# Side-chain replacements in an antibody Fv directed at a HicB family protein

The starting design was an antibody Fv modelled against a HicB family protein from Solidesulfovibrio magneticus. Every statement about binding here rests on an evaluation of a predicted interface, so structures and outcomes alike were computed rather than measured.

Target: MKYKDFIGEFEYDAEAKFFHGRVVNIRDTVTFEGASASELEQALTDSVEDYLEFCRDLGREPDKPFSGKFN

Starting design: VH: QVQLVQSGGEVKKPGASVKVSCKASGYTSFNFGISWVRQAPGQGLEWMGWIHFKNGRTNYEQKFQGRVTMTTDTSTGTAYMELRSLTSDDTAVYYCARGYPSNAGGGGEGGMAVWGQGTTVTVSS VL: DIQLTQSPDSLAVSLGERATINCKSSQSLFDSFINKNYLAWYQQKPGQPPKLLIYWASDRLSGVPDRFSGSGSGTDFTLTISSLQAEDVAVYYCQQGYGGTATFGGGTKVDIK

Numbering runs sequentially along each chain, and antibody residues carry the prefix VH or VL. CDR-H3 lay across a helical surface and a neighboring strand of the target. VH Y100, A113 and V114 rested on the target's helical F54, VH P101 met target T29 and Y51, and VH S102 and A104 hydrogen-bonded to T31 in the strand. Around them, VH K54, R57 and R98 formed salt bridges with target D46, E33 and D50, respectively. VL F33 covered target F10, E11, G21 and R22. Each mutant was made from the best design so far, the baseline, and compared with it.

1. The replacement VH R57G left predicted binding about the same. Glycine removed the CDR-H2 salt bridge to target E33, and VH K54 also lost its bridge to target D46. New polar contacts, including one between VH R98 and target D57, may have compensated. The starting design remained the baseline.

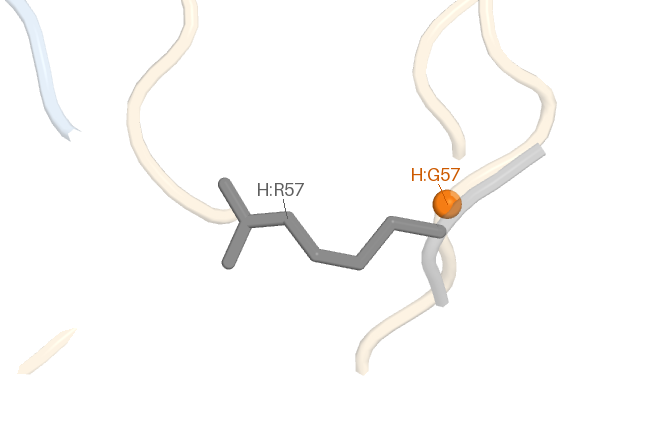
VH R57G, with the old side chain in gray and the new residue in orange; target residues, blue in these close-ups, are too distant to appear here. These views use one predicted model apiece and draw its polar contacts as dashes; the text goes by what most predictions agree on, which may be fewer bonds.

2. VH S102L was neither favored nor disfavored by the calculation. Leucine could not make the serine's hydrogen bond to target T31 and found no steady contact of its own. The pose shifted, bringing VL I34 against that threonine. The hydrogen bond appeared dispensable, but the mutant was not kept.

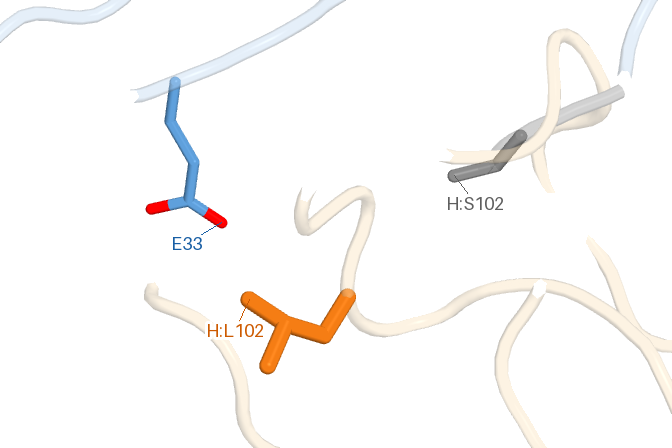
VH S102L beside target E33, with the old binder laid onto the new pose.

3. Together, VH F32R and VH A104G made little difference to predicted binding. In CDR-H1, arginine formed a salt bridge with target D50, which phenylalanine had only grazed. In CDR-H3, glycine lost the alanine's packing on target F32 and its backbone hydrogen bond to target T31. Gain and loss may have cancelled, and the baseline stood.

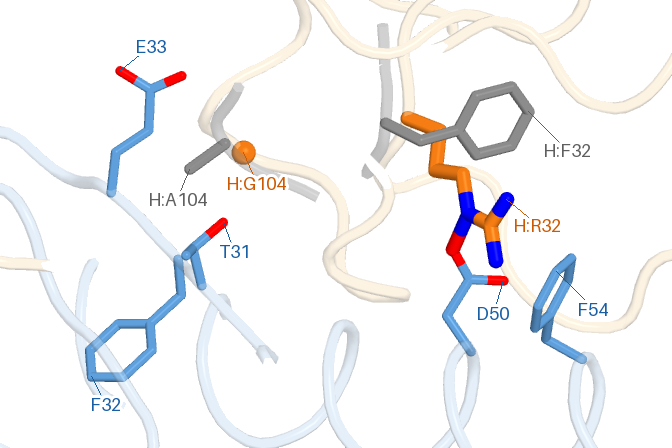
VH F32R and A104G with target T31, F32, E33, D50 and F54.

4. With VH Y100P, predicted binding was essentially unchanged. Tyrosine had lain against target F54 and L58 and hydrogen-bonded to target R60, whereas proline made no lasting contact and the pose moved. Despite its many contacts, the tyrosine seemed to contribute little overall. Proline was not adopted.

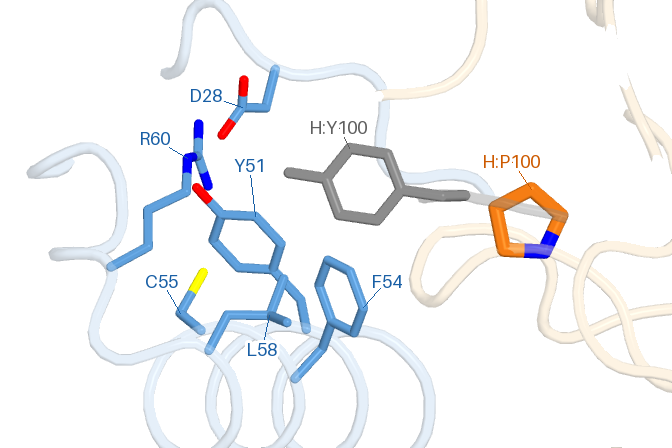
VH Y100P with target D28, Y51, F54, C55, L58 and R60.

5. The calculation was indifferent to VL I34L. This CDR-L1 position stayed against target R22, and leucine also reached target T31. Exchanging one branched hydrocarbon for its isomer preserved the chemistry, and the extra contact brought no evident benefit. Isoleucine was retained.

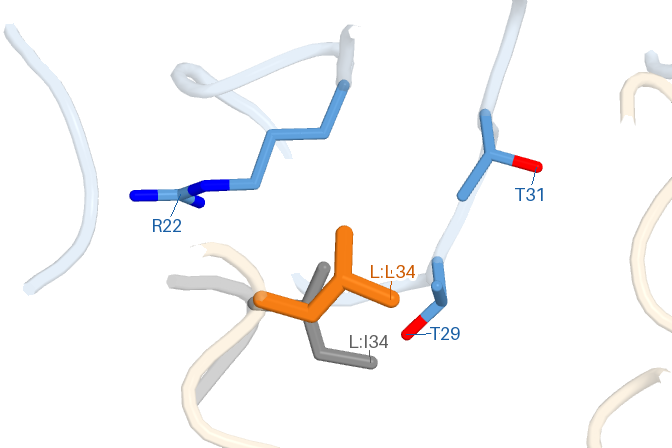
VL I34L with target R22, T29 and T31.

6. VH N103D had no clear effect on predicted binding. The CDR-H3 asparagine had only brushed target T31 and S47, and aspartate held no steady contact. In this pose the position apparently had little to lose. The baseline was unchanged.

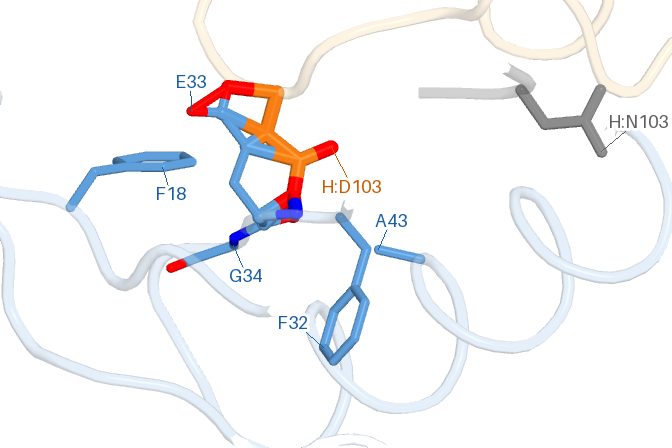
VH N103D near target F18, F32, E33, G34 and A43, with the old binder laid onto the new pose.

7. VL L61F gave stronger predicted binding. Leucine in CDR-L2 had scarcely reached target L58, but phenylalanine settled against target F54. The larger ring probably helped cover this hydrophobic part of the helix, which VH already approached. This mutant became the baseline.

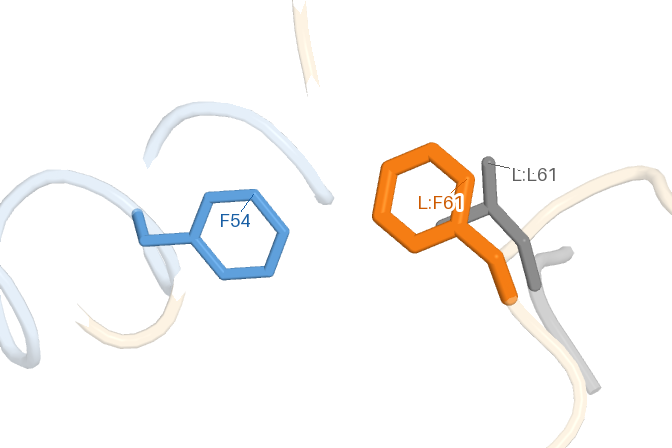
VL L61F beside target F54, with the old binder laid onto the new pose.

8. The pair VL Y38F and VL W56F left predicted binding level with the baseline. Neither residue at VL 38 held a steady contact with the target. At VL 56, the smaller ring kept target T29 but lost T31, while VH Y100 gained contact with T29. Both replacements seemed tolerated, and neither was carried forward.

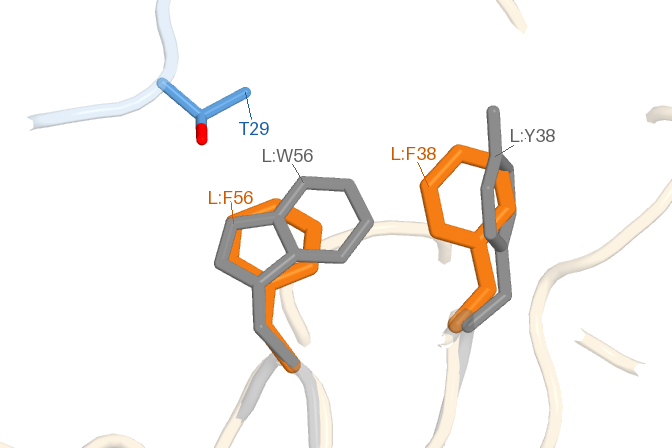
VL Y38F and W56F with target T29, the old binder laid onto the new pose.

9. Predicted binding was weaker with VH P101E and VH N103S. Glutamate, like proline, made only glancing contacts, and serine lost the asparagine's packing on target E33. Placing a carboxylate near target D50 without a positive partner may have been costly, although the two effects could not be separated. The mutant was discarded.

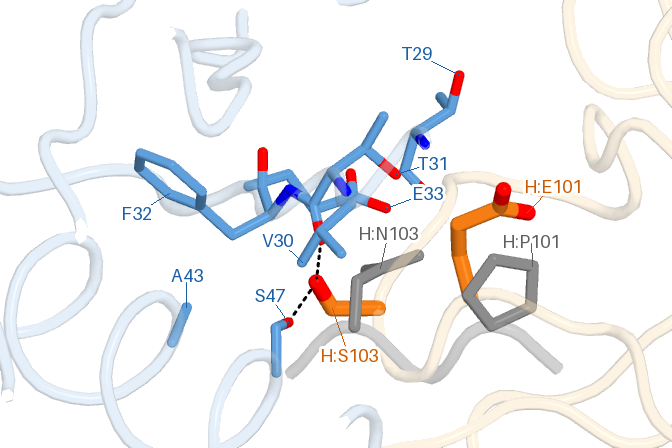
VH P101E and N103S with target T29, V30, T31, F32, E33, A43 and S47.

10. VH P101F produced no appreciable change in predicted binding. Proline had been in slight contact with target T29 and D50. Phenylalanine packed against target Y51 and F54, and its backbone hydrogen-bonded to that of target T31. The contacts did not explain why this plausible aromatic fit brought no gain. The baseline kept its proline.

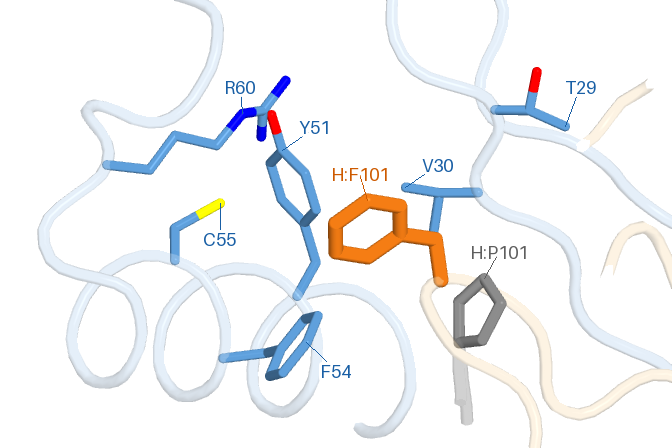
VH P101F with target T29, V30, Y51, F54, C55 and R60.

11. Predicted binding held steady with VL I34V. The shorter valine only skimmed target R22 and T31, where isoleucine had packed in the current baseline. Together with mutant 5, this suggested that the exact shape of the aliphatic side chain mattered little. Valine was not kept.

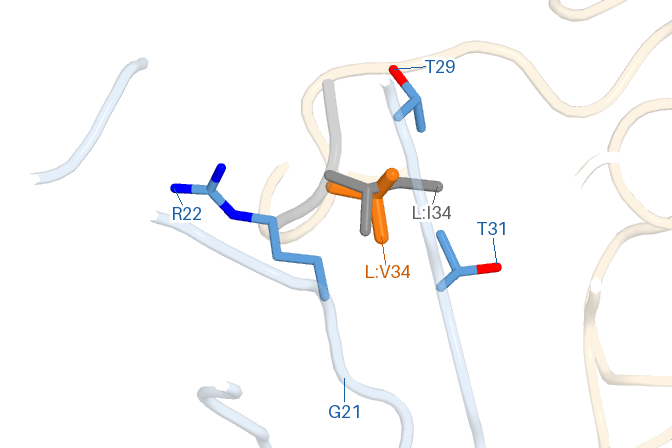
VL I34V with target G21, R22, T29 and T31.

12. The combination of VH Y100V and VH P101F was strongly favored by the calculation. Valine gave up most of the tyrosine's contact with target F54, while phenylalanine nestled among target D28, V30, Y51, F54 and C55. VH A104 also gained packing on target F32, VH R57 reached target F18, and the VH G105 backbone bonded to target E33.

   Mutant 10 had carried the same phenylalanine without benefit, so the gain depended on the valine, although valine was never tested alone. A smaller neighbor may have let the ring seat more fully in this largely hydrophobic site. Both replacements entered the baseline.

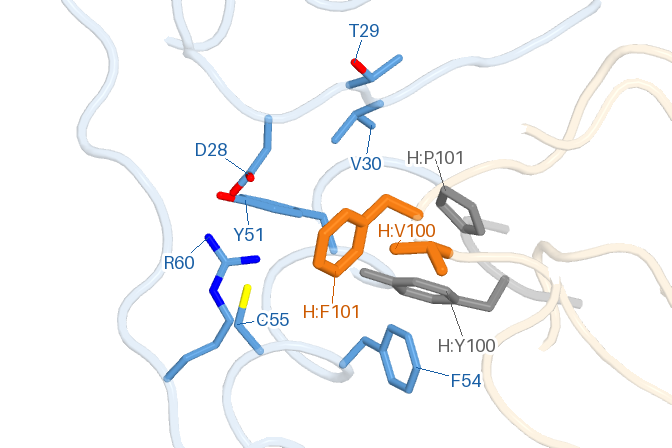
VH Y100V and P101F with target D28, T29, V30, Y51, F54, C55 and R60.

13. VL S62N neither strengthened nor weakened predicted binding. Asparagine preserved the CDR-L2 contact with target L58 and added a hydrogen bond to its backbone. Such a bond may merely replace one made to water. Serine stayed.

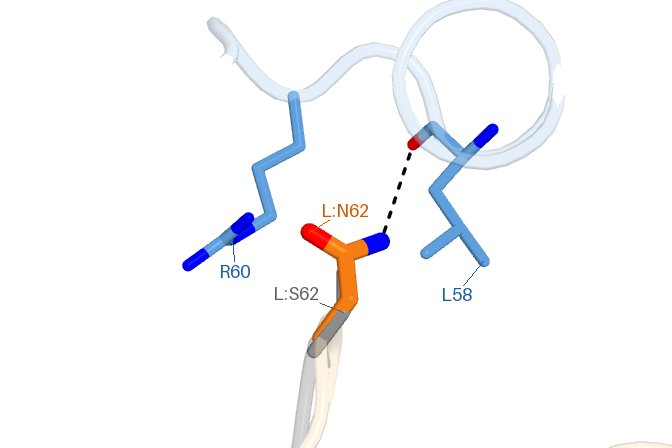
VL S62N with target L58 and R60.

14. VH V100L with the framework replacement VL Y55R was disfavored by the calculation. Leucine packed on target F54, but VH F101 lost target D28 and C55 and met D50 instead. Arginine only grazed target T29, where tyrosine had lightly touched target D28 and R60. Crowding of the phenylalanine by a larger neighbor would agree with mutants 10 and 12, but the arginine could also have been responsible. Neither replacement was kept.

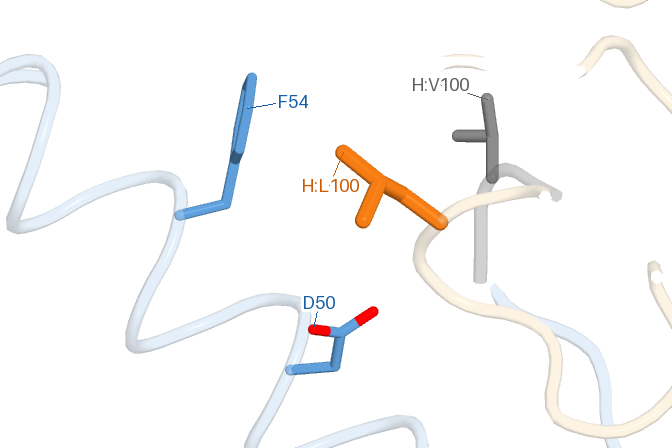
VH V100L with target D50 and F54, the old binder laid onto the new pose.

15. Predicted binding became stronger with VH F32K. Like phenylalanine, lysine made only marginal contact with target D50, so direct contacts did not account for the result. Nearby, VH S29 and N31 engaged target D46 and VH N103 gained a hydrogen bond to the target T31 backbone, while VH T28 lost its bonds to target E53. A positive charge may suit this acidic surface, although arginine had brought no net gain when paired with VH A104G in mutant 3. Lysine joined the baseline.

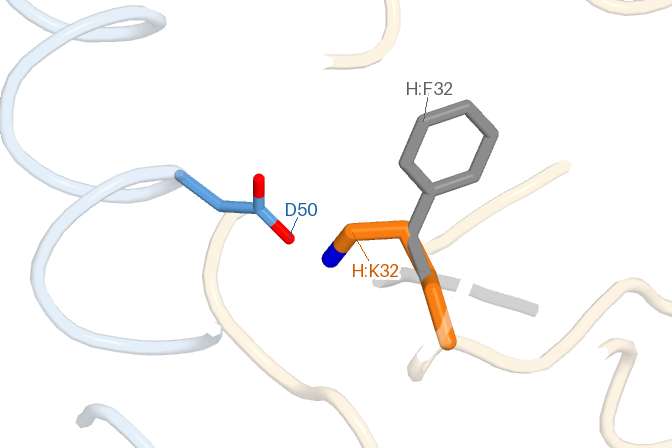
VH F32K beside target D50.

16. The reversions VH F101P and VL F61L made predicted binding much weaker. Proline still touched target Y51 and F54 but no longer reached D28, V30 or C55. Leucine retained the contacts with target F54 and L58, while VH H52 and N55 lost target E33. The contacts pointed to the emptied site around VH 101, but mutant 7 suggested that the VL ring also mattered. Both phenylalanines were retained.

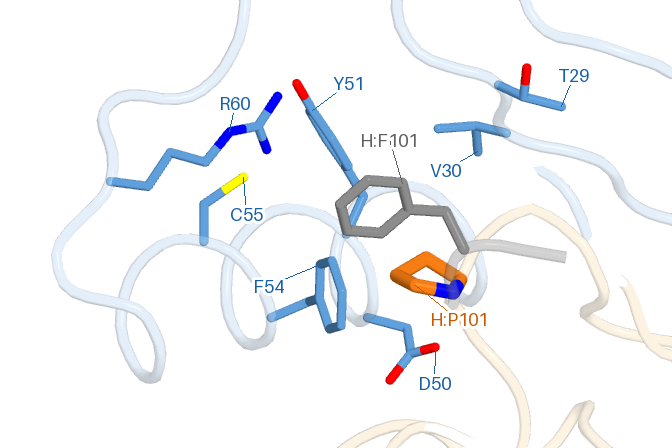
VH F101P with target T29, V30, D50, Y51, F54, C55 and R60.

17. The calculation strongly disfavored VH R57L together with VH A104I. Leucine lost the arginine's salt bridge to target E33 and its packing on target F18. Isoleucine merely brushed target E33, whereas alanine had fitted against T31, F32 and E33. VH H52 and N55 again lost target E33. Since mutant 1 had tolerated loss of the arginine, excess bulk against the strand was a plausible cause, but that test had used an earlier baseline. The mutant was rejected.

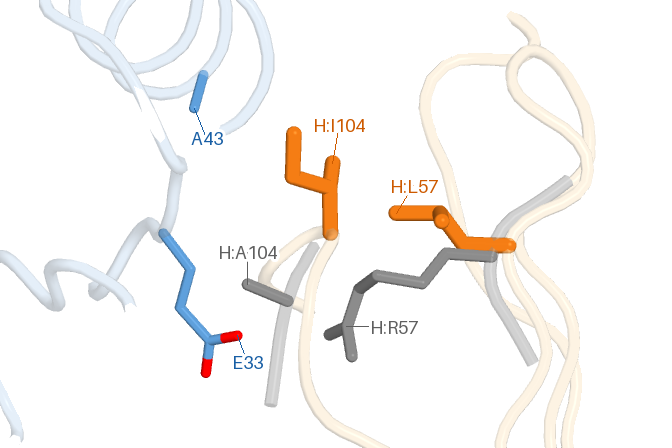
VH R57L and A104I with target E33 and A43, the old binder laid onto the new pose.

18. VH N103R led to much weaker predicted binding. In this baseline, asparagine hydrogen-bonded to target T31 through both backbone and side chain, and also to target S47. Arginine exchanged that network for a salt bridge to target E33, and the pose shifted. The long side chain probably could not fit where the short amide had anchored the loop. Aspartate had been tolerated in mutant 6, but before this network formed. Asparagine was kept.

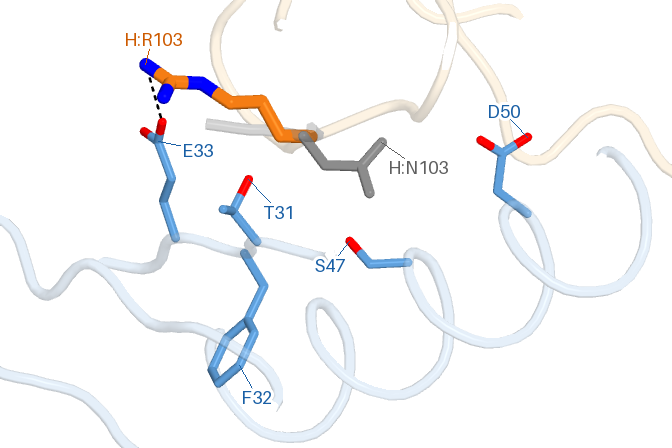
VH N103R with target T31, F32, E33, S47 and D50.

The best design was mutant 15, which carried VH F32K, Y100V and P101F together with VL L61F. Its predicted binding was much stronger than that of the starting design, and its interface was modelled with confidence.

Final design: VH: QVQLVQSGGEVKKPGASVKVSCKASGYTSFNKGISWVRQAPGQGLEWMGWIHFKNGRTNYEQKFQGRVTMTTDTSTGTAYMELRSLTSDDTAVYYCARGVFSNAGGGGEGGMAVWGQGTTVTVSS VL: DIQLTQSPDSLAVSLGERATINCKSSQSLFDSFINKNYLAWYQQKPGQPPKLLIYWASDRFSGVPDRFSGSGSGTDFTLTISSLQAEDVAVYYCQQGYGGTATFGGGTKVDIK

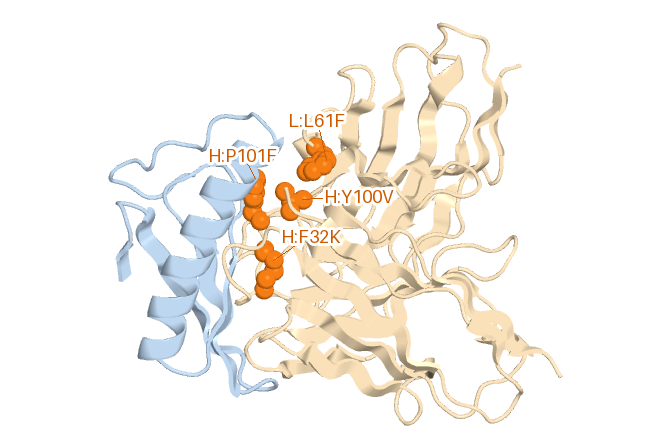
The final complex, with the target in pale blue, the binder in pale orange and the side chains that differ from the start as orange spheres.

The predictions favored a binder that covered the hydrophobic surface around target F54. This took an aromatic ring at VH 101, reaching target V30, Y51, F54 and C55, with a compact valine beside it at VH 100 and a second ring at VL 61 against target F54 and L58. Along the target strand from T31 to E33, the favored design had a short hydrogen-bonding amide at VH 103 and a small alanine at VH 104, with VH H52, N55 and R57 gathered around target E33. Lysine was preferred to phenylalanine at VH 32, near the acidic face of the helix. VL F33 covered the target strands around F10 and R22 but was never varied.

The calculations argued against arginine at VH 103 and, less certainly because the replacements came in pairs, against an acid at VH 101 or added bulk at VH 100 and 104. An extra salt bridge or hydrogen bond did not by itself ensure stronger predicted binding, and the largest gain came when two neighboring side chains were changed together.